A phenylalanine on a short loop between two strands is the landmark of this site, which otherwise offers many hydrophobic strand residues and a cluster of glutamates. The target is a DUF5666 domain-containing protein from an Acidobacteriota bacterium, and the design is a 63-residue minibinder. All structures and binding effects described here are computed, and none has been measured.

Target sequence: MRPNLLTQDMPRLLLGLAIVVAACDGSSPAAPSPYPDVAGAYSGTVVLVVDELGQEPINGTMRIDVTQSGSQVTVSGSMSLFGETEEIGTVTGTINEAGEFMFPGDSFVSEAANDPDCGEHGVTMSLVFSDGTATFGQVVETAECGQFRLNATLTKE

Starting binder: NPGGLIIIIVIKDGRHYAKIYPANVDREEAIEEAKEEALEEFEIDEEEIEELEVIVYPMNFFA

Computed backbone of the complex, before any changes:
Amino acid sequence: MRPNLLTQDMPRLLLGLAIVVAACDGSSPAAPSPYPDVAGAYSGTVVLVVDELGQEPINGTMRIDVTQSGSQVTVSGSMSLFGETEEIGTVTGTINEAGEFMFPGDSFVSEAANDPDCGEHGVTMSLVFSDGTATFGQVVETAECGQFRLNATLTKE
Amino acid sequence: NPGGLIIIIVIKDGRHYAKIYPANVDREEAIEEAKEEALEEFEIDEEEIEELEVIVYPMNFFA
Repeated sequence: MRPNLLTQDMPRLLLGLAIVVAACDGSSPAAPSPYPDVAGAYSGTVVLVVDELGQEPINGTMRIDVTQSGSQVTVSGSMSLFGETEEIGTVTGTINEAGEFMFPGDSFVSEAANDPDCGEHGVTMSLVFSDGTATFGQVVETAECGQFRLNATLTKE
Repeated sequence: NPGGLIIIIVIKDGRHYAKIYPANVDREEAIEEAKEEALEEFEIDEEEIEELEVIVYPMNFFA
């Protein structure tokens, strides 16, 4: 029958010292990220075309605030359109090394938007960061009422 | 805004009035408000409110 002599004193003391030393060394710089640095505030113009209103573009503005940890990116902001400003929500997703944002799986579905007269709708979104610019696009297609197309070109402030 | 935004568009004889709303508003109340504002914008009588067309589009950005 062995007392746990080898495991009781030396390993626990060494683990305790190693834990303390590791905590002190935790301030080491991280390796360079392979992902573009997209964090910051962006603002710019929004152009909206709604089939039911003809092809005249409707102009507005958008602002977004972007935070980032590696490939994880959180985007929030507001849009001013039709003389009113509304918050457009907050979303967390990932970017690839080309700066393309991948929306989380269910972020495209809005049951609140179903219109009995227009039928089912599909939503497609894109957000791409490149060289201090964020390009956002949204297309809404309806079964019965045509398309809604929104595009924003945003510049890092 | 949880659930995103919507556009409510009111149309009469080729004219339009549009307003954005949080998607979680009471839909029927928002539509009625947009119709009433459209009557004022179009400068037409309240009796014509039943002739207005209404379309609701999602703006499901960062929901």

That landmark is the target's F82, initially contacted by binder residues I7, A18 and I20. The binder's third strand lies against the target's V140 and F148, and leads into a terminal loop carrying F61 and F62. Every change is made to the current lead, at first the starting binder.

## Variant 1: position 11

What does I11T do on the binder's first strand? Predicted binding is essentially unchanged, and the lead stays. I11 rests on the target's L53, which the smaller, more polar threonine only grazes. A few contacts appear elsewhere, and this one seems dispensable in the starting pose.

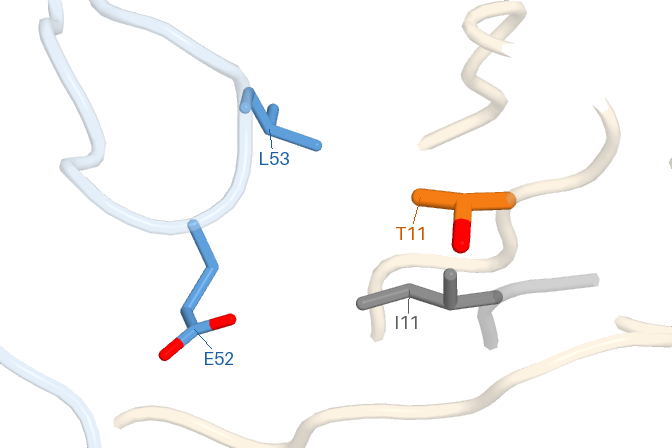
I11T near the target's E52 and L53, with the old side chain gray, the new one orange and target residues blue. These views use one predicted model apiece and draw its polar contacts as dashes; the text goes by what most predictions agree on, which may be fewer bonds.

## Variant 2: positions 9, 27 and 54

How do I9M, R27I and V54A fare together? They leave predicted binding about level and are not kept. Methionine covers the target's V50 and L53 as I9 does. On the helix, I27 replaces a hydrogen bond to the backbone of target A112 with packing, while position 54 gives up only a faint touch on target D115.

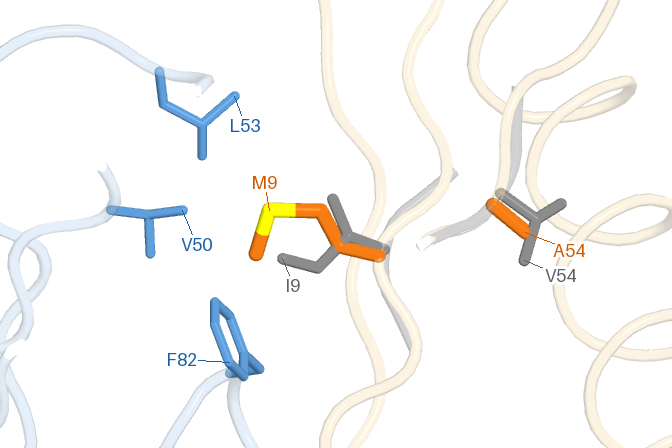
I9M and V54A with the target's V50, L53 and F82.

## Variant 3: positions 5, 7 and 58

What follows from L5Y, I7V and P58T? This variant is predicted to bind worse and is dropped. In the lead, L5 meets the target's E86 and I88, I7 meets F82 and F148, and P58 meets A113, H121 and V140. The variant has no reliable pose, so its contacts cannot show which change is responsible.

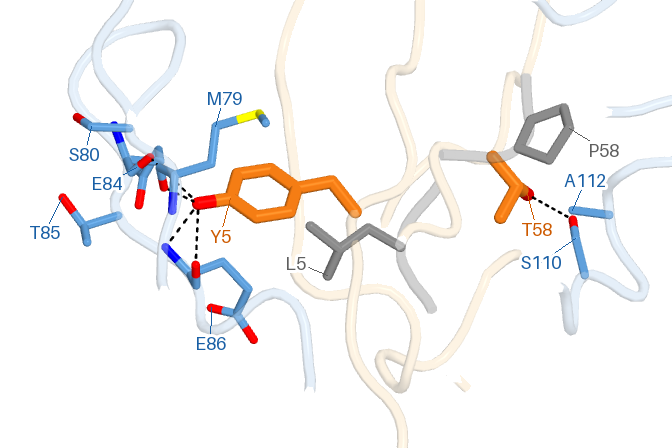
P58T and L5Y with target residues including M79, E84, E86 and A112.

## Variant 4: positions 16, 57 and 58

What about H16P on the second strand, with Y57M and P58R on the third? The combination is predicted to improve binding greatly and becomes the current lead.

The binder shifts its pose. Where H16 touches the target's L53, P16 lies against E56 and I58. Y57 contacts target V50, T142 and F148, whereas the flexible, nonpolar M57 reaches L48, V140 and F148. R58 keeps P58's contact with target H121, and its backbone hydrogen bond goes to H121 instead of Q138.

Binder G14 also gains a backbone hydrogen bond with target E56, Y17 meets target F82, and I20 meets target M79. The new seating may matter more than any one side chain, and no change can be credited alone.

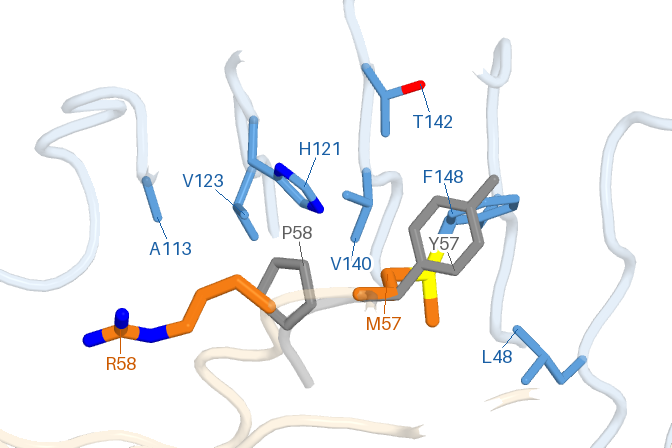
Y57M and P58R with target residues including L48, H121, V140 and F148.

## Variant 5: position 4

Does G4A, in the binder's opening loop, make a difference? It is predicted to bind better, and takes over as the current lead. Neither residue holds a steady contact with the target. Elsewhere, binder L5 trades target I88 for E86, I9 gains I58 and A18 gains F82, while M57 loses V140. Alanine restricts the backbone more than glycine and may steady the first strand, but the contacts give no direct explanation.

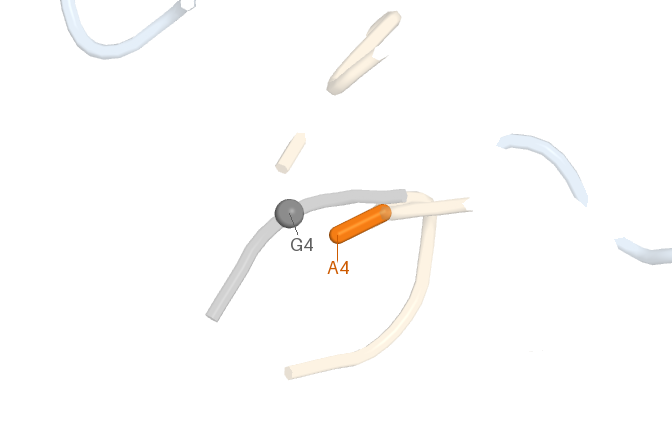
G4A, with no target residue close enough to be drawn.

## Variant 6: position 17

What happens with Y17F on the second strand? Removing this hydroxyl is predicted to impair binding severely, so tyrosine stays. Y17 lies against the target's F82, as phenylalanine could in principle, yet no dependable pose emerges. The lead's contacts do not explain so large an effect.

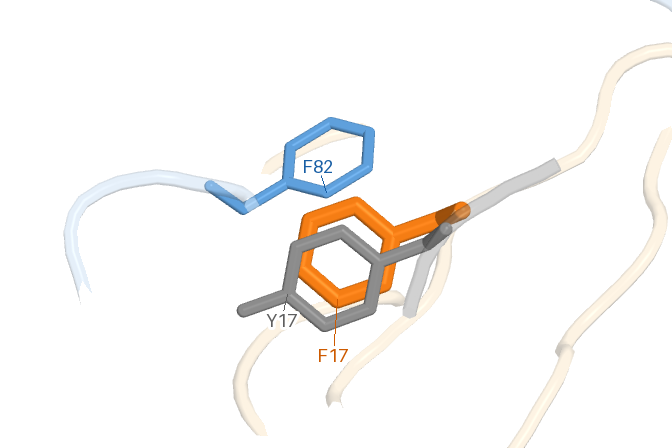
Y17F beside the target's F82, with the variant laid onto the earlier design's pose.

## Variant 7: position 11

How does I11T fare in the current lead? Here it is predicted to bind much worse and is discarded. I11 now rests on the target's Q55. Threonine makes no lasting contact, and the binder adopts a different pose. A change tolerated in the starting design can thus be costly in a later one, perhaps because I11 now helps to hold the binder in place.

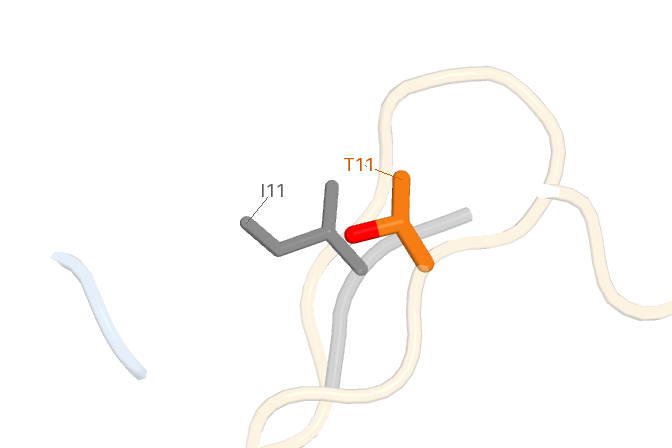
I11T, with the old binder laid onto the new pose and no target residue close enough to be drawn.

## Variant 8: position 1

Does N1G matter at the binder's tip? Predicted binding hardly moves, and the lead is retained. Neither asparagine nor glycine engages the target steadily, as fits a terminus outside the interface.

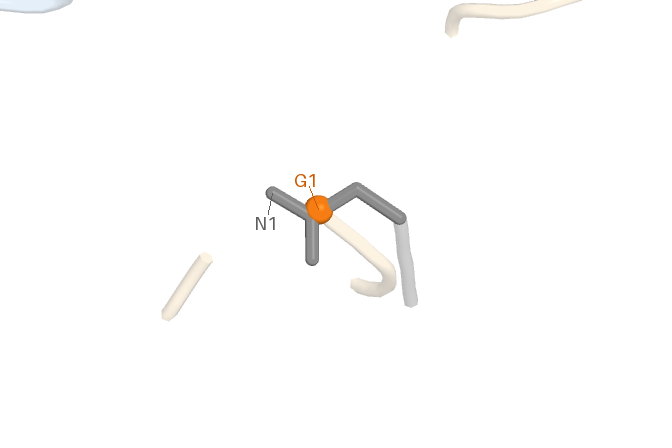
N1G, with no target residue close enough to be drawn.

## Variant 9: positions 1, 11 and 37

What if N1G and I11T are joined by E37A on the helix? The set is predicted to impair binding and is not adopted. Alanine removes a negative charge near the target's E84, which should ease repulsion. However, position 11 again loses target Q55, the pose shifts, and G14 loses its hydrogen bond with target E56. The setback is smaller than with I11T alone, but E37A is never tested by itself.

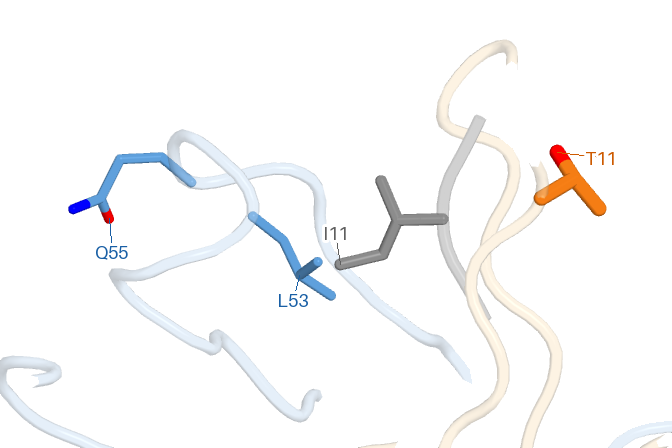
I11T with the target's L53 and Q55.

## Variant 10: position 11

And serine, in I11S? Binding is predicted to be much worse, so isoleucine remains. Serine also fails to hold the target's Q55, and as the pose shifts, binder I9 loses target I58 and I20 loses L81. Both small polar replacements suggest that this pose needs a larger nonpolar side chain here.

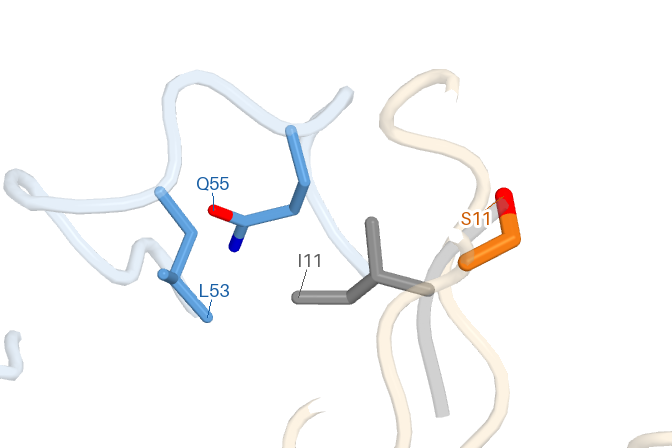
I11S with the target's L53 and Q55.

## Variant 11: position 17

What does Y17D bring? It is predicted to bind worse and is set aside. The short, charged aspartate scarcely reaches the target's F82, and binder G14 and P16 both lose target E56. Lost ring packing may contribute, but cannot be the whole story, since Y17F keeps a ring and fares worse still.

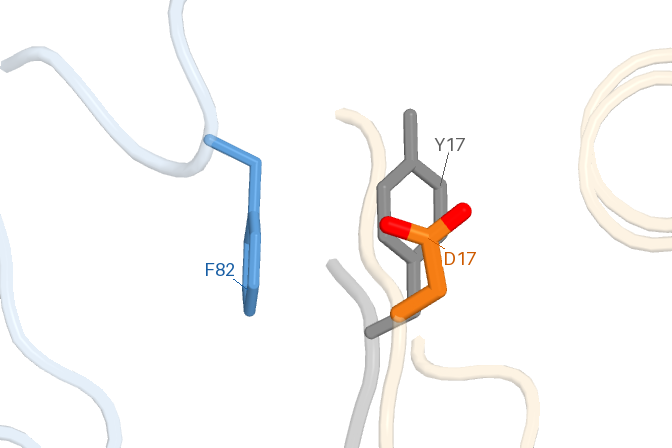
Y17D beside the target's F82.

## Variant 12: positions 9, 14 and 62

How does the binder respond to I9L, G14S and F62H? Together they are predicted to impair binding sharply, and none is kept. L9 retains the target's I58 but loses V50. S14 preserves the backbone bond with target E56 and adds a hydrogen bond to G54.

F62 sits in a largely hydrophobic pocket formed by target V75, I88, G89, T90, V91, F103 and F136, whereas the more polar histidine only brushes T90 and S107. Emptying that pocket is a plausible cause, though not one isolated here.

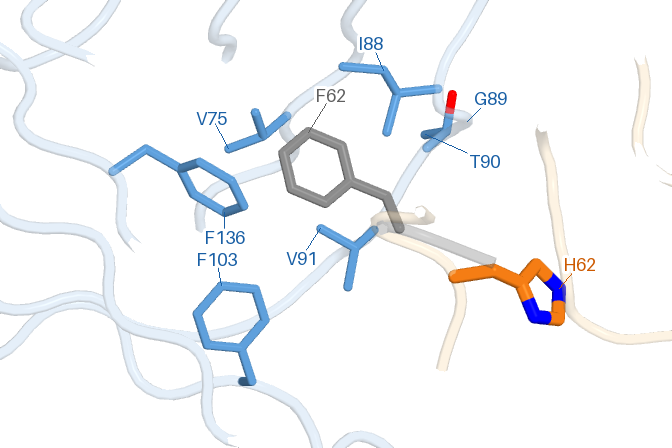
F62H with target residues including V75, I88, V91, F103 and F136.

## Variant 13: positions 56, 59 and 62

What comes of V56Q, M59L and F62W? The variant is predicted to bind far worse, leaving the lead in place. Position 56 is marginal with either residue. Branched L59 touches the target's M79 instead of Q138, V140 and L150, which M59 reaches. W62 keeps part of the pocket but loses target F103, F136 and the backbone pairing with I88, bonding to G89 instead. Either loss of packing could contribute.

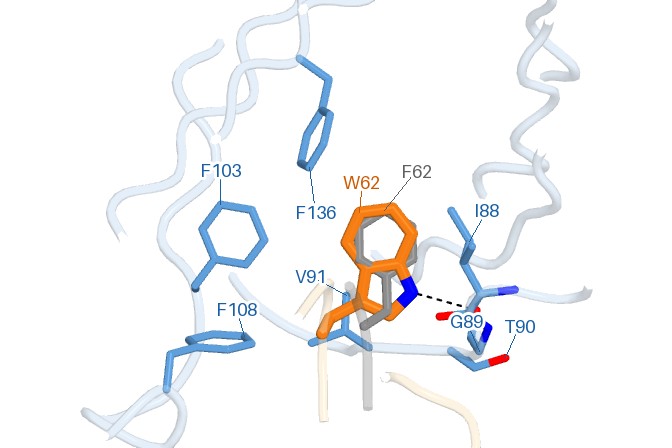
F62W with target residues including I88, G89, F103 and F136.

## Variant 14: position 61

What is the effect of F61W in the terminal loop? It is predicted to impair binding heavily and is not carried forward. F61 lies among the target's M79, I88, F136 and L150. Tryptophan leaves M79 and L150 for V75 and V91, which F62 contacts in the lead, and binder M59 loses target Q138 and L150. The larger ring probably cannot fit where phenylalanine sits.

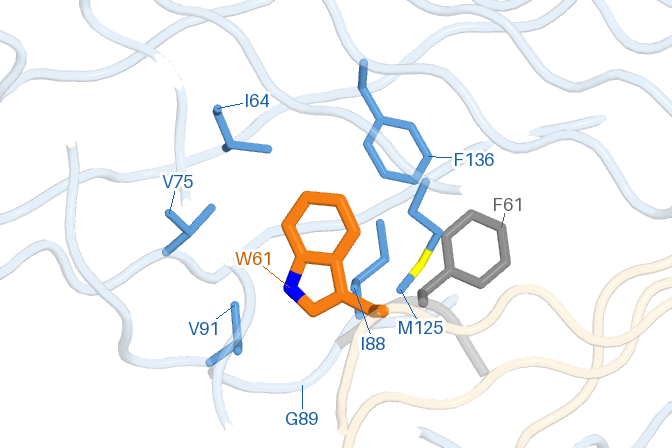
F61W with target residues including V75, I88, V91 and F136.

## Variant 15: position 18

How does A18S fare on the second strand? Predicted binding is worse, so alanine stays. A18 touches both I58 and F82 of the target. Serine keeps only F82, and G14's bond with target E56 disappears. A hydroxyl seems poorly suited to this spot between nonpolar side chains.

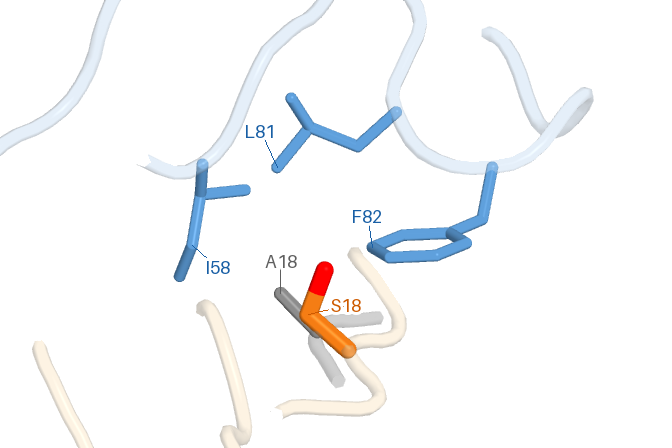
A18S with the target's I58, L81 and F82.

## Variant 16: position 62

What does F62Y do alone? It is predicted to bind much worse, and phenylalanine is retained. Tyrosine merely skims the target's T90 and V91, giving up the pocket and the backbone bond with I88. The pocket probably lacks room or a polar partner for the hydroxyl, in keeping with the poor results of the histidine and tryptophan variants.

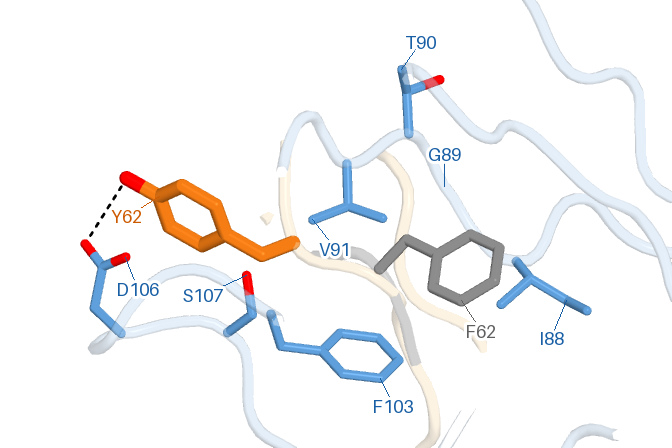
F62Y with target residues including I88, T90, V91 and F103.

## Variant 17: position 60

What about N60M in the same loop? The change is predicted to impair binding and is left out. N60 only lightly touches the target's V109 and Q138, while M60 rests on F108 and forms a backbone hydrogen bond to Q138. These added contacts do not account for the result, although asparagine may better suit the loop's shape.

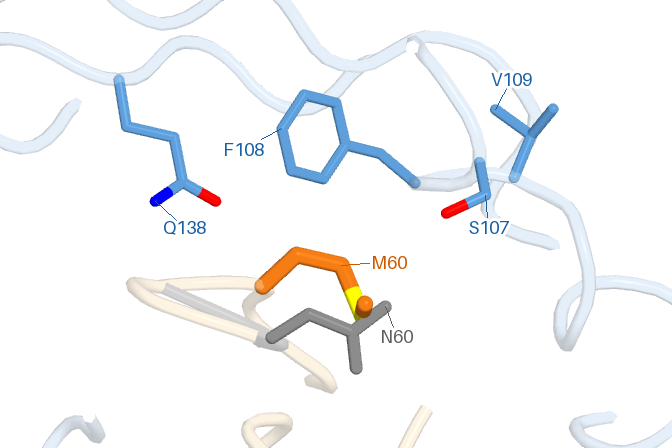
N60M with the target's S107, F108, V109 and Q138.

## Variant 18: positions 7, 56 and 58

Where do I7L, V56P and R58E take the design? They are predicted to make binding worse, and the lead stands. All three positions touch the target only faintly, before and after. Elsewhere, binder I9 loses target I58 and A18 loses F82. Proline may distort the strand, and glutamate brings negative charge toward an acidic target loop, but these effects cannot be separated.

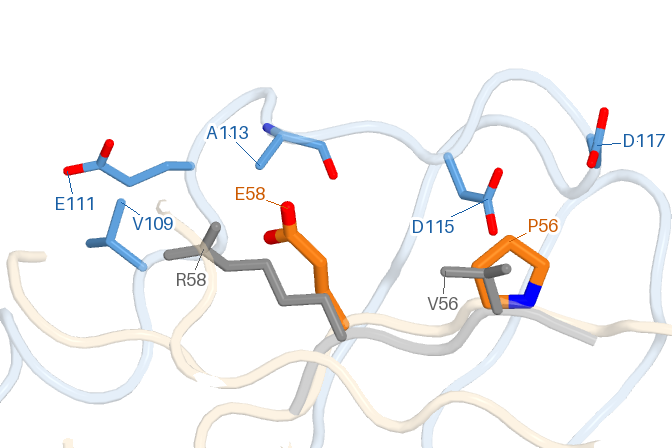
R58E and V56P with target residues including E111, A113, D115 and D117.

## What this target wants

The best design is variant 5, carrying G4A, H16P, Y57M and P58R. It has a confidently modelled interface and is predicted to bind far better than the starting binder.

Final binder: NPGALIIIIVIKDGRPYAKIYPANVDREEAIEEAKEEALEEFEIDEEEIEELEVIVMRMNFFA

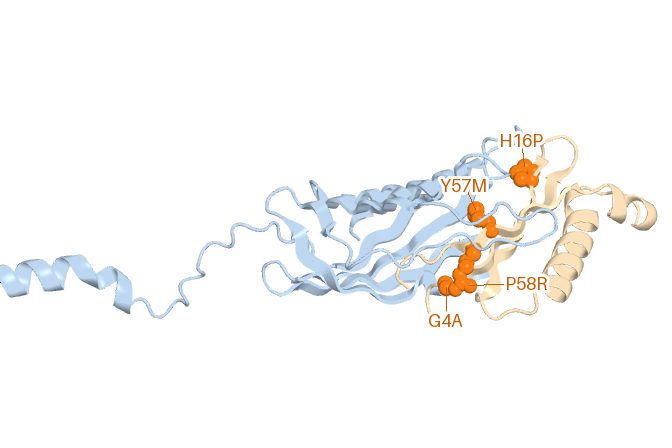
The final complex, with the target pale blue, the binder pale orange and side chains that differ from the start as orange spheres.

The predictions favor phenylalanine at binder positions 61 and 62, the first against target M79 and L150, the second in the pocket lined by V75, V91, F103 and F136. Binder M57 and M59 extend this nonpolar surface over target L48, F148, V140 and L150, though neither is tested alone.

Along the rest of the interface, they favor isoleucine at binder position 11 against target Q55, tyrosine at 17 against F82, and alanine at 18 beside I58 and F82. Binder P16 and the backbone of G14 meet target E56, a pairing that several weaker variants lose, and binder K19 forms a salt bridge with target E84. Alanine at binder position 4 and asparagine at 60 are preferred despite little direct contact.

The predictions argue against larger or more polar rings at 61 and 62, small polar residues at 11 and 18, and phenylalanine or aspartate at 17. On this target, they favor nonpolar side chains that fit closely and preserve the pose over simply adding bulk.